Biochemist: The target is uroporphyrinogen-III synthase from Alphaproteobacteria: MRILVTRPEPDAQSTIDRLRAIGIEGVAAPLMSRVTLDFHLPALEGFAALAVTSTNALRALAERQPLDPLLHLPVYAVGDRTAHEARLLGFTDVVSTGGTLDGLATTLALARIAGPILYPAGRHLSGDLARALAPHGVMVVTVTTYDMVAEPALPPSILAQLQDDGFGAVLLYSRRSAEIFAHLTAPSLPETKRRALAALCLAENVAQPLIEWRFNRVHLADRPDEEAMMALALAFAREQSGP

The starting minibinder is: MEPESTAFVVLPENLPEAVRLALSPSPDFVATVSAEGLEPETFDLATAEDARRLPDPGGRPWRVTGRRRPR

Structural biologist: All structures and effects on binding here are computed, and none has been tested experimentally.

Biochemist: Is p.Phe8Leu/p.Arg68Gly a predicted improvement over the starting binder?

Structural biologist: No, it's a step backward. Neither design docks convincingly, so contacts can't say why. The starting sequence remains the parent.

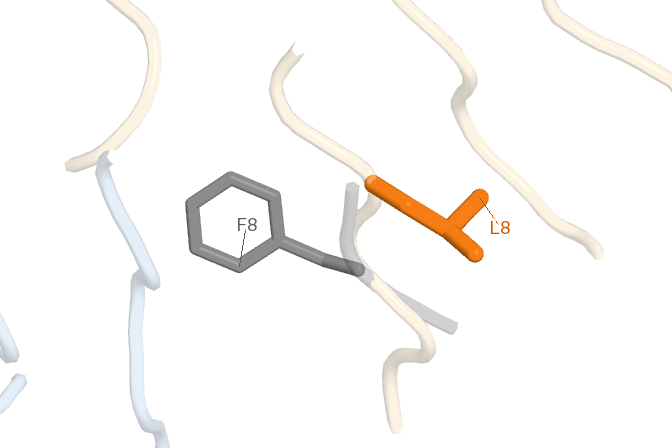
Binder substitution p.Phe8Leu, with no target residue near enough to draw; close-ups show old side chains gray, new ones orange and target residues blue. Dashes in these pictures mark polar contacts in a single prediction; the discussion ignores those that don't recur across predictions.

Biochemist: Does p.Ala7Ser/p.Leu11Phe weaken predicted binding?

Structural biologist: No, it strengthens it greatly, and a credible pose appears. Ser7, in the binder's first strand, forms a backbone-to-backbone hydrogen bond with target Thr142, suggesting strand pairing. Loop residue Phe11 rests against the target's helical Ala134 and Pro135. Neither substitution alone can be credited, but the pair becomes the parent.

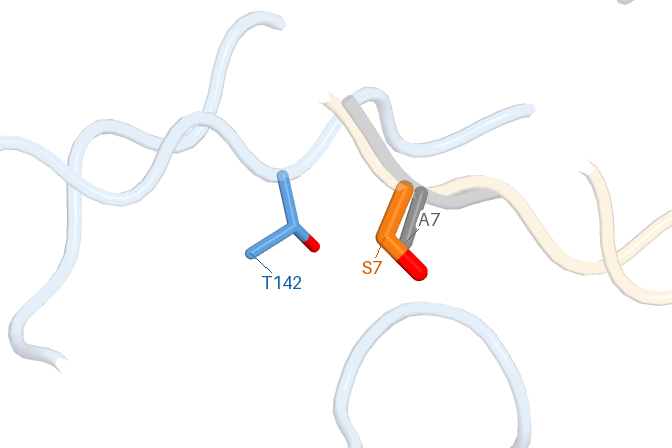
p.Ala7Ser beside target Thr142.

Biochemist: True or false: p.Leu21Ile would boost predicted affinity.

Structural biologist: False; it stays level. In the binder's helix, Leu21 touches target Pro116, while isoleucine also reaches Pro42, Phe47 and Val141. The broader contact brings no evident gain, so leucine stays.

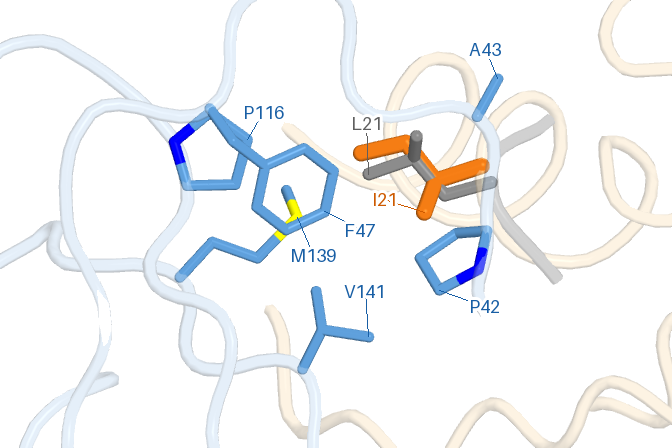
p.Leu21Ile among target Pro42, Phe47, Pro116 and Val141.

Biochemist: Would p.Leu21Trp/p.Glu36Trp help or hurt the modeled interaction?

Structural biologist: Hurt, badly, leaving no reliable pose. In the parent, Leu21 meets target Pro116 and loop residue Glu36 forms a salt bridge with target Arg131. Crowding at 21 or the missing charge at 36 could be responsible.

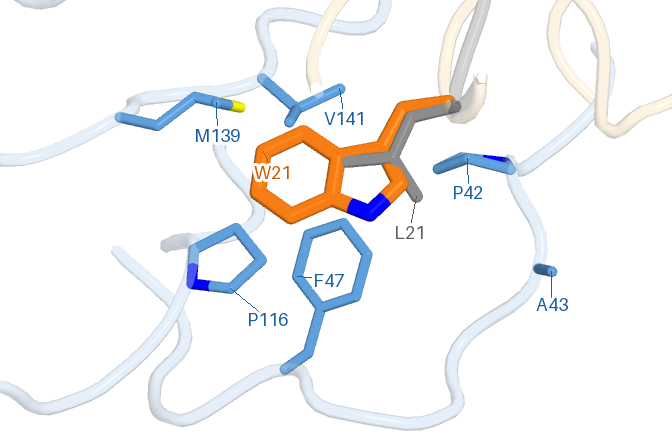
p.Leu21Trp overlaid on the parent's pose, near target Pro42, Phe47 and Pro116.

Biochemist: Is p.Phe8Tyr/p.Glu17Arg expected to improve on the parent?

Structural biologist: No, it's a big step backward. Strand residue Phe8 lies against target Met139 and Val141; tyrosine keeps only Val141. In the binder's helix, Arg17 retains glutamate's contact with Met139 and adds target Pro116. A hydroxyl may suit this greasy patch poorly, but the charge reversal could also matter.

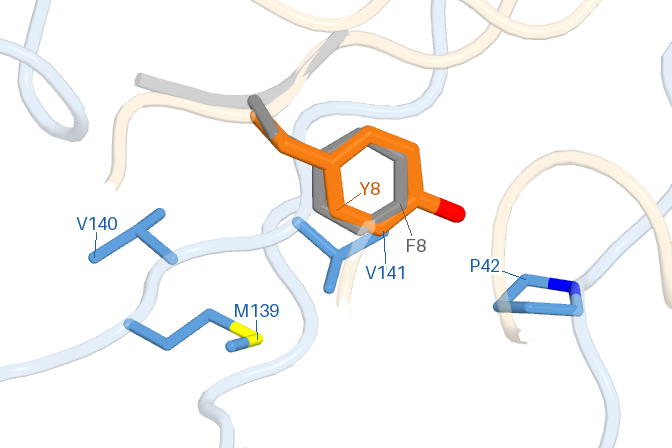
p.Phe8Tyr near target Met139 and Val141.

Biochemist: Does p.Glu4Gln/p.Arg63Leu weaken binding in the model?

Structural biologist: Yes, severely, and the docking becomes uncertain. The parent's loop residue Glu4 touches target Leu37 and Phe39 and pairs with Arg123, while its strand residue Arg63 pairs with target Asp128. Neutral replacements can't form either salt bridge, which may explain the drop.

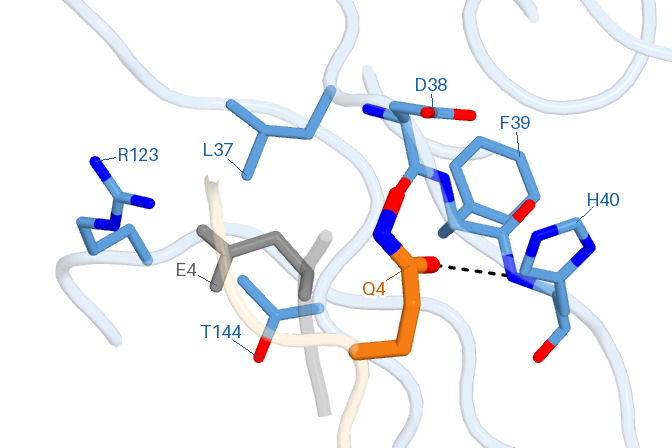
p.Glu4Gln near target Leu37, Phe39 and Arg123.

Biochemist: True or false: p.Ser7Ala/p.Phe8Met would raise computed affinity.

Structural biologist: False; it falls sharply, with no dependable pose. Ser7 bonds to target Thr142 through its backbone, which alanine could also do. Flexible methionine may replace Phe8 poorly against target Met139 and Val141, though this trial doesn't separate the two.

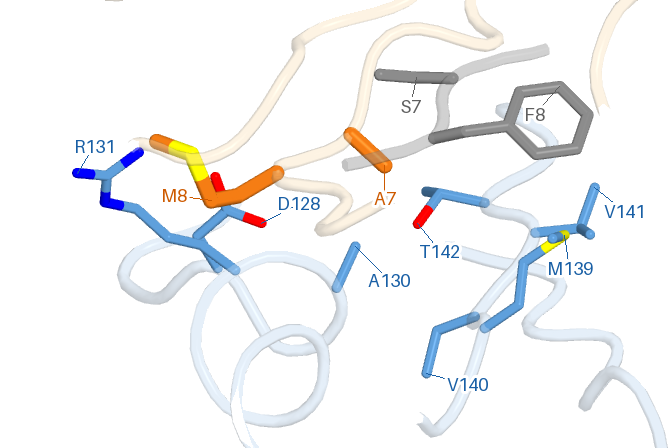
p.Ser7Ala/p.Phe8Met overlaid on the parent's pose, near target Met139, Val141 and Thr142.

Biochemist: Would p.Met1Phe/p.Glu36Tyr be predicted to help or hurt?

Structural biologist: Hurt, considerably, and no clear pose emerges. The parent's terminal Met1 only grazes target Val35, Thr36 and Leu37, whereas Glu36 pairs with target Arg131. Both aromatic replacements of Glu36 accompany large losses, so I suspect that position, but neither comes alone.

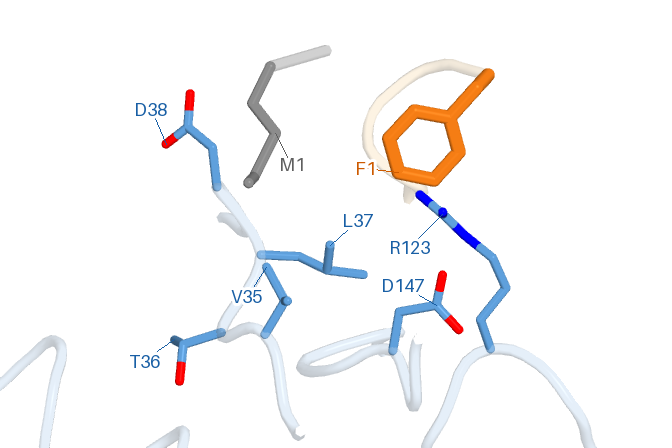
p.Met1Phe overlaid on the parent's pose, near target Val35, Thr36 and Leu37.

Biochemist: Is p.Asn14Arg an improvement for modeled binding?

Structural biologist: Yes, an improvement. Loop residue Asn14 hardly reaches target Met139. Arginine lies against it and hydrogen-bonds to the backbone of target Gly137, although binder Ala18 loses its Met139 contact. A long side chain with a polar tip probably serves both purposes. This is the new parent.

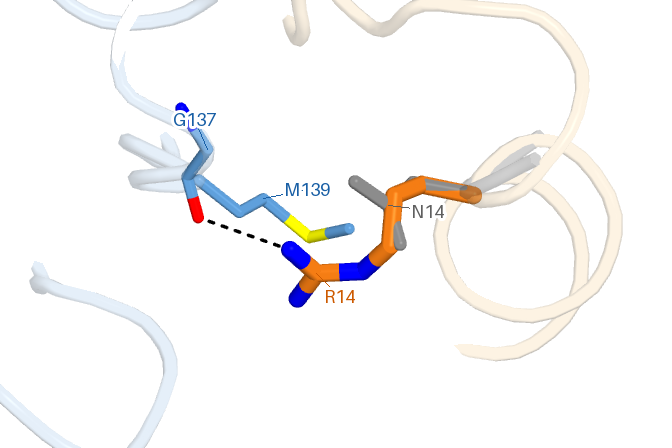
p.Asn14Arg with target Gly137 and Met139.

Biochemist: Does p.Phe11Met weaken the predicted interaction?

Structural biologist: No, binding looks unaffected. Methionine covers target Ala134 and Pro135 as phenylalanine does, so an aromatic ring seems unnecessary. The parent keeps Phe11.

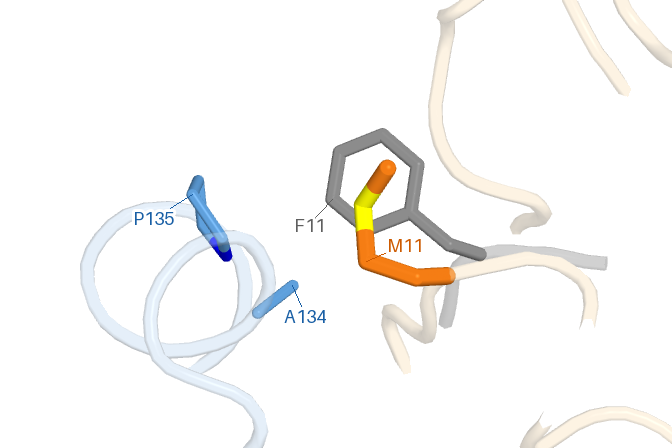
p.Phe11Met against target Ala134 and Pro135.

Biochemist: True or false: p.Pro61Leu would boost affinity in the model.

Structural biologist: False; it stays level. Loop residue Pro61 has no consistent partner, while leucine meets target Arg131 and Ala134. Binder Ser5 gains a backbone bond to target Thr144, and Glu36 pairs with Arg131. However, binder Glu4 loses target Leu37 and Arg123, and Phe11 loses Ala134. These shifts may cancel, and the parent stands.

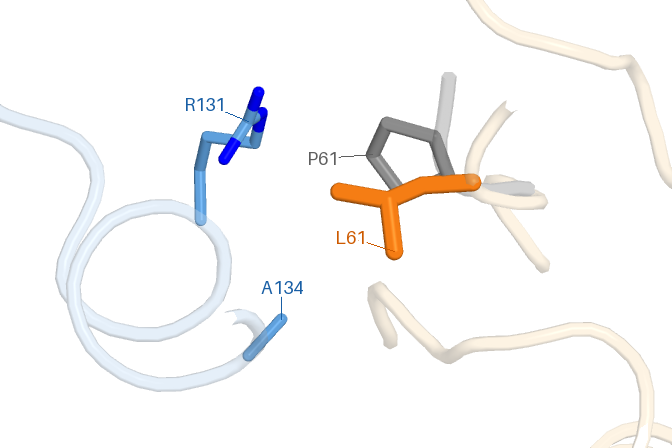
p.Pro61Leu beside target Arg131 and Ala134.

Biochemist: Would p.Thr6Ile/p.Phe8Ile help or hurt predicted binding?

Structural biologist: Help. On the binder's first strand, Thr6 only brushes the target around Pro42 and Val141, whereas Ile6 settles against Pro42. Ile8 preserves phenylalanine's contacts with target Met139 and Val141. Binder Ser5 gains hydrogen bonds to the backbones of target His40 and Thr144, and binder Pro25 meets target Leu41. Glu4 loses target Leu37 and Arg123, so that salt bridge seems dispensable here. Beta-branched isoleucine favors strands and may seat this one better. Both substitutions carry forward, with their separate effects unknown.

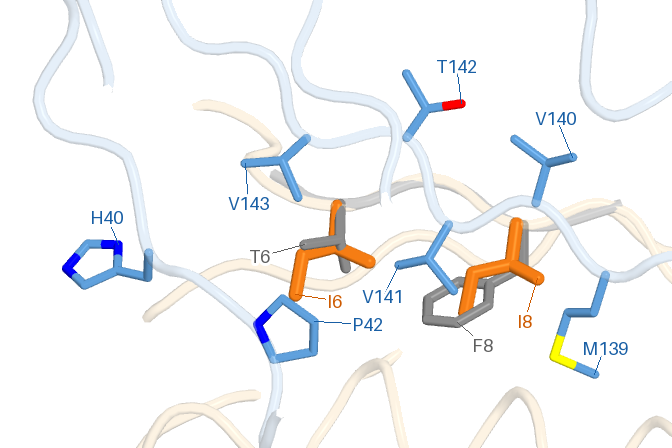
p.Thr6Ile/p.Phe8Ile near target Pro42, Met139 and Val141.

Biochemist: Is p.Glu2Gln/p.Ile8Leu a predicted improvement over that parent?

Structural biologist: No, it's on par. Glutamine removes a loop charge near the similarly negative target Asp38 but finds no steady partner. Leu8 still touches target Met139 and Val141. Binder Ile6 trades target Pro42 for Val141 and Val143, Glu4 regains target Leu37, and Ser5 loses target His40. Neither substitution is kept.

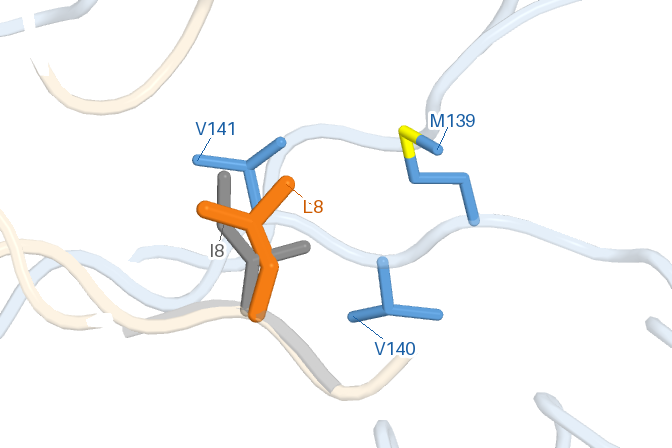
p.Ile8Leu with target Met139 and Val141.

Biochemist: Does p.Glu2Thr/p.Ser24Asp weaken computed binding?

Structural biologist: No, it looks unaffected. Thr2 also removes the charge near target Asp38, and just skims Arg123. In the binder's helix, Asp24 keeps serine's hydrogen bond to the target's Ala43 backbone, while its packing shifts from Ala43 to Pro42. Binder Ser5 loses target His40, and Leu21 loses target Phe47. The parent stays.

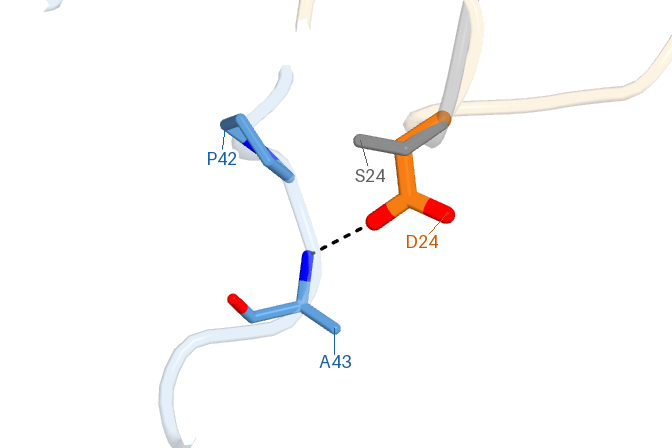
p.Ser24Asp beside target Pro42 and Ala43.

Biochemist: True or false: p.Phe29Trp would increase expected affinity.

Structural biologist: False; it holds steady. Either ring, on the binder's second strand, leans on target His40. Binder Glu36 gains its bridge to target Arg131, but Ser5 loses His40 and Pro25 loses target Leu41. The larger ring fits without apparent benefit, so Phe29 remains.

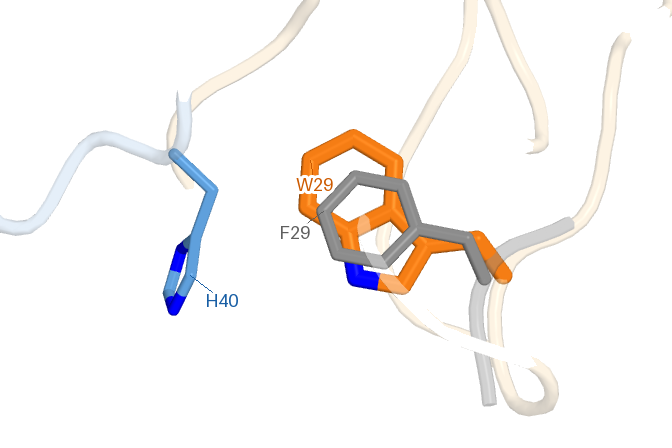
p.Phe29Trp against target His40.

Biochemist: Would p.Ser7Ala/p.Phe11Leu help or hurt the modeled interaction?

Structural biologist: Neither, really. Ala7 keeps the backbone bond to target Thr142. Leu11 touches target Ala134 and Pro135 more lightly than phenylalanine, and binder Arg63 loses its bridge to target Asp128. This undoes the pair that first gave a credible pose, so the later substitutions may now hold the interface without it. The parent is retained.

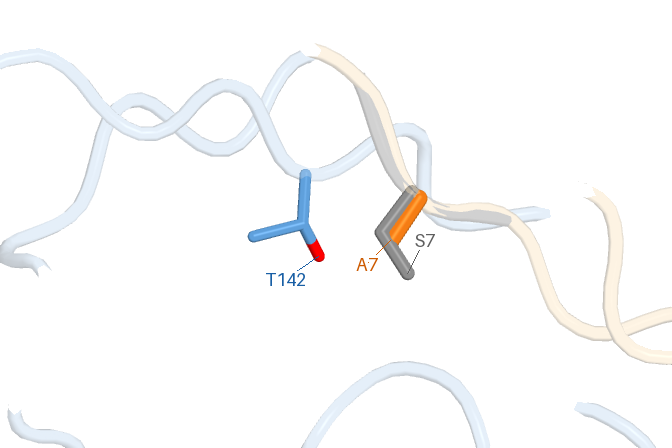
p.Ser7Ala beside target Thr142.

Biochemist: Which design comes out best overall?

Structural biologist: That parent, p.Thr6Ile/p.Ala7Ser/p.Phe8Ile/p.Leu11Phe/p.Asn14Arg, with a confidently modeled interface and far better predicted binding than the start: MEPESISIVVFPERLPEAVRLALSPSPDFVATVSAEGLEPETFDLATAEDARRLPDPGGRPWRVTGRRRPR

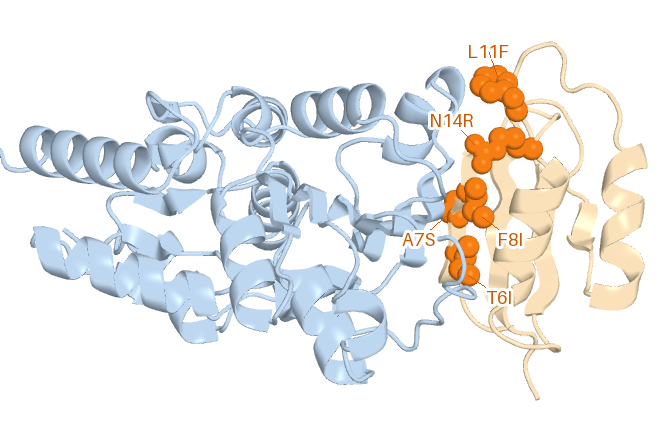
The whole final complex, with the target pale blue, the binder pale orange and side chains differing from the start as orange spheres.

Biochemist: What does this target want from a binder?

Structural biologist: The predictions favor a strand whose backbone at positions 5 and 7 pairs with target Thr144 and Thr142, with serine or alanine at 7. Its hydrophobic side chains cover the neighboring target surface: Ile6 on Pro42, isoleucine or leucine at 8 on Met139 and Val141, Val9 on Ala130 and Arg131, and Val10 on Met139.

Beyond the strand, they favor a hydrophobic residue at 11 over target Ala134 and Pro135, and arginine at 14 reaching Gly137 and Met139, the only gain traced to a single substitution. Leucine or isoleucine at 21 meets target Phe47 and Pro116, serine or aspartate at 24 bonds to Ala43, and an aromatic at 29 rests on His40.

They discourage neutralizing binder Glu4 and Arg63 together, placing aromatics at 36, tryptophan at 21, tyrosine or methionine at 8, and arginine at 17. Each warning comes from paired substitutions, so the individual blame remains uncertain.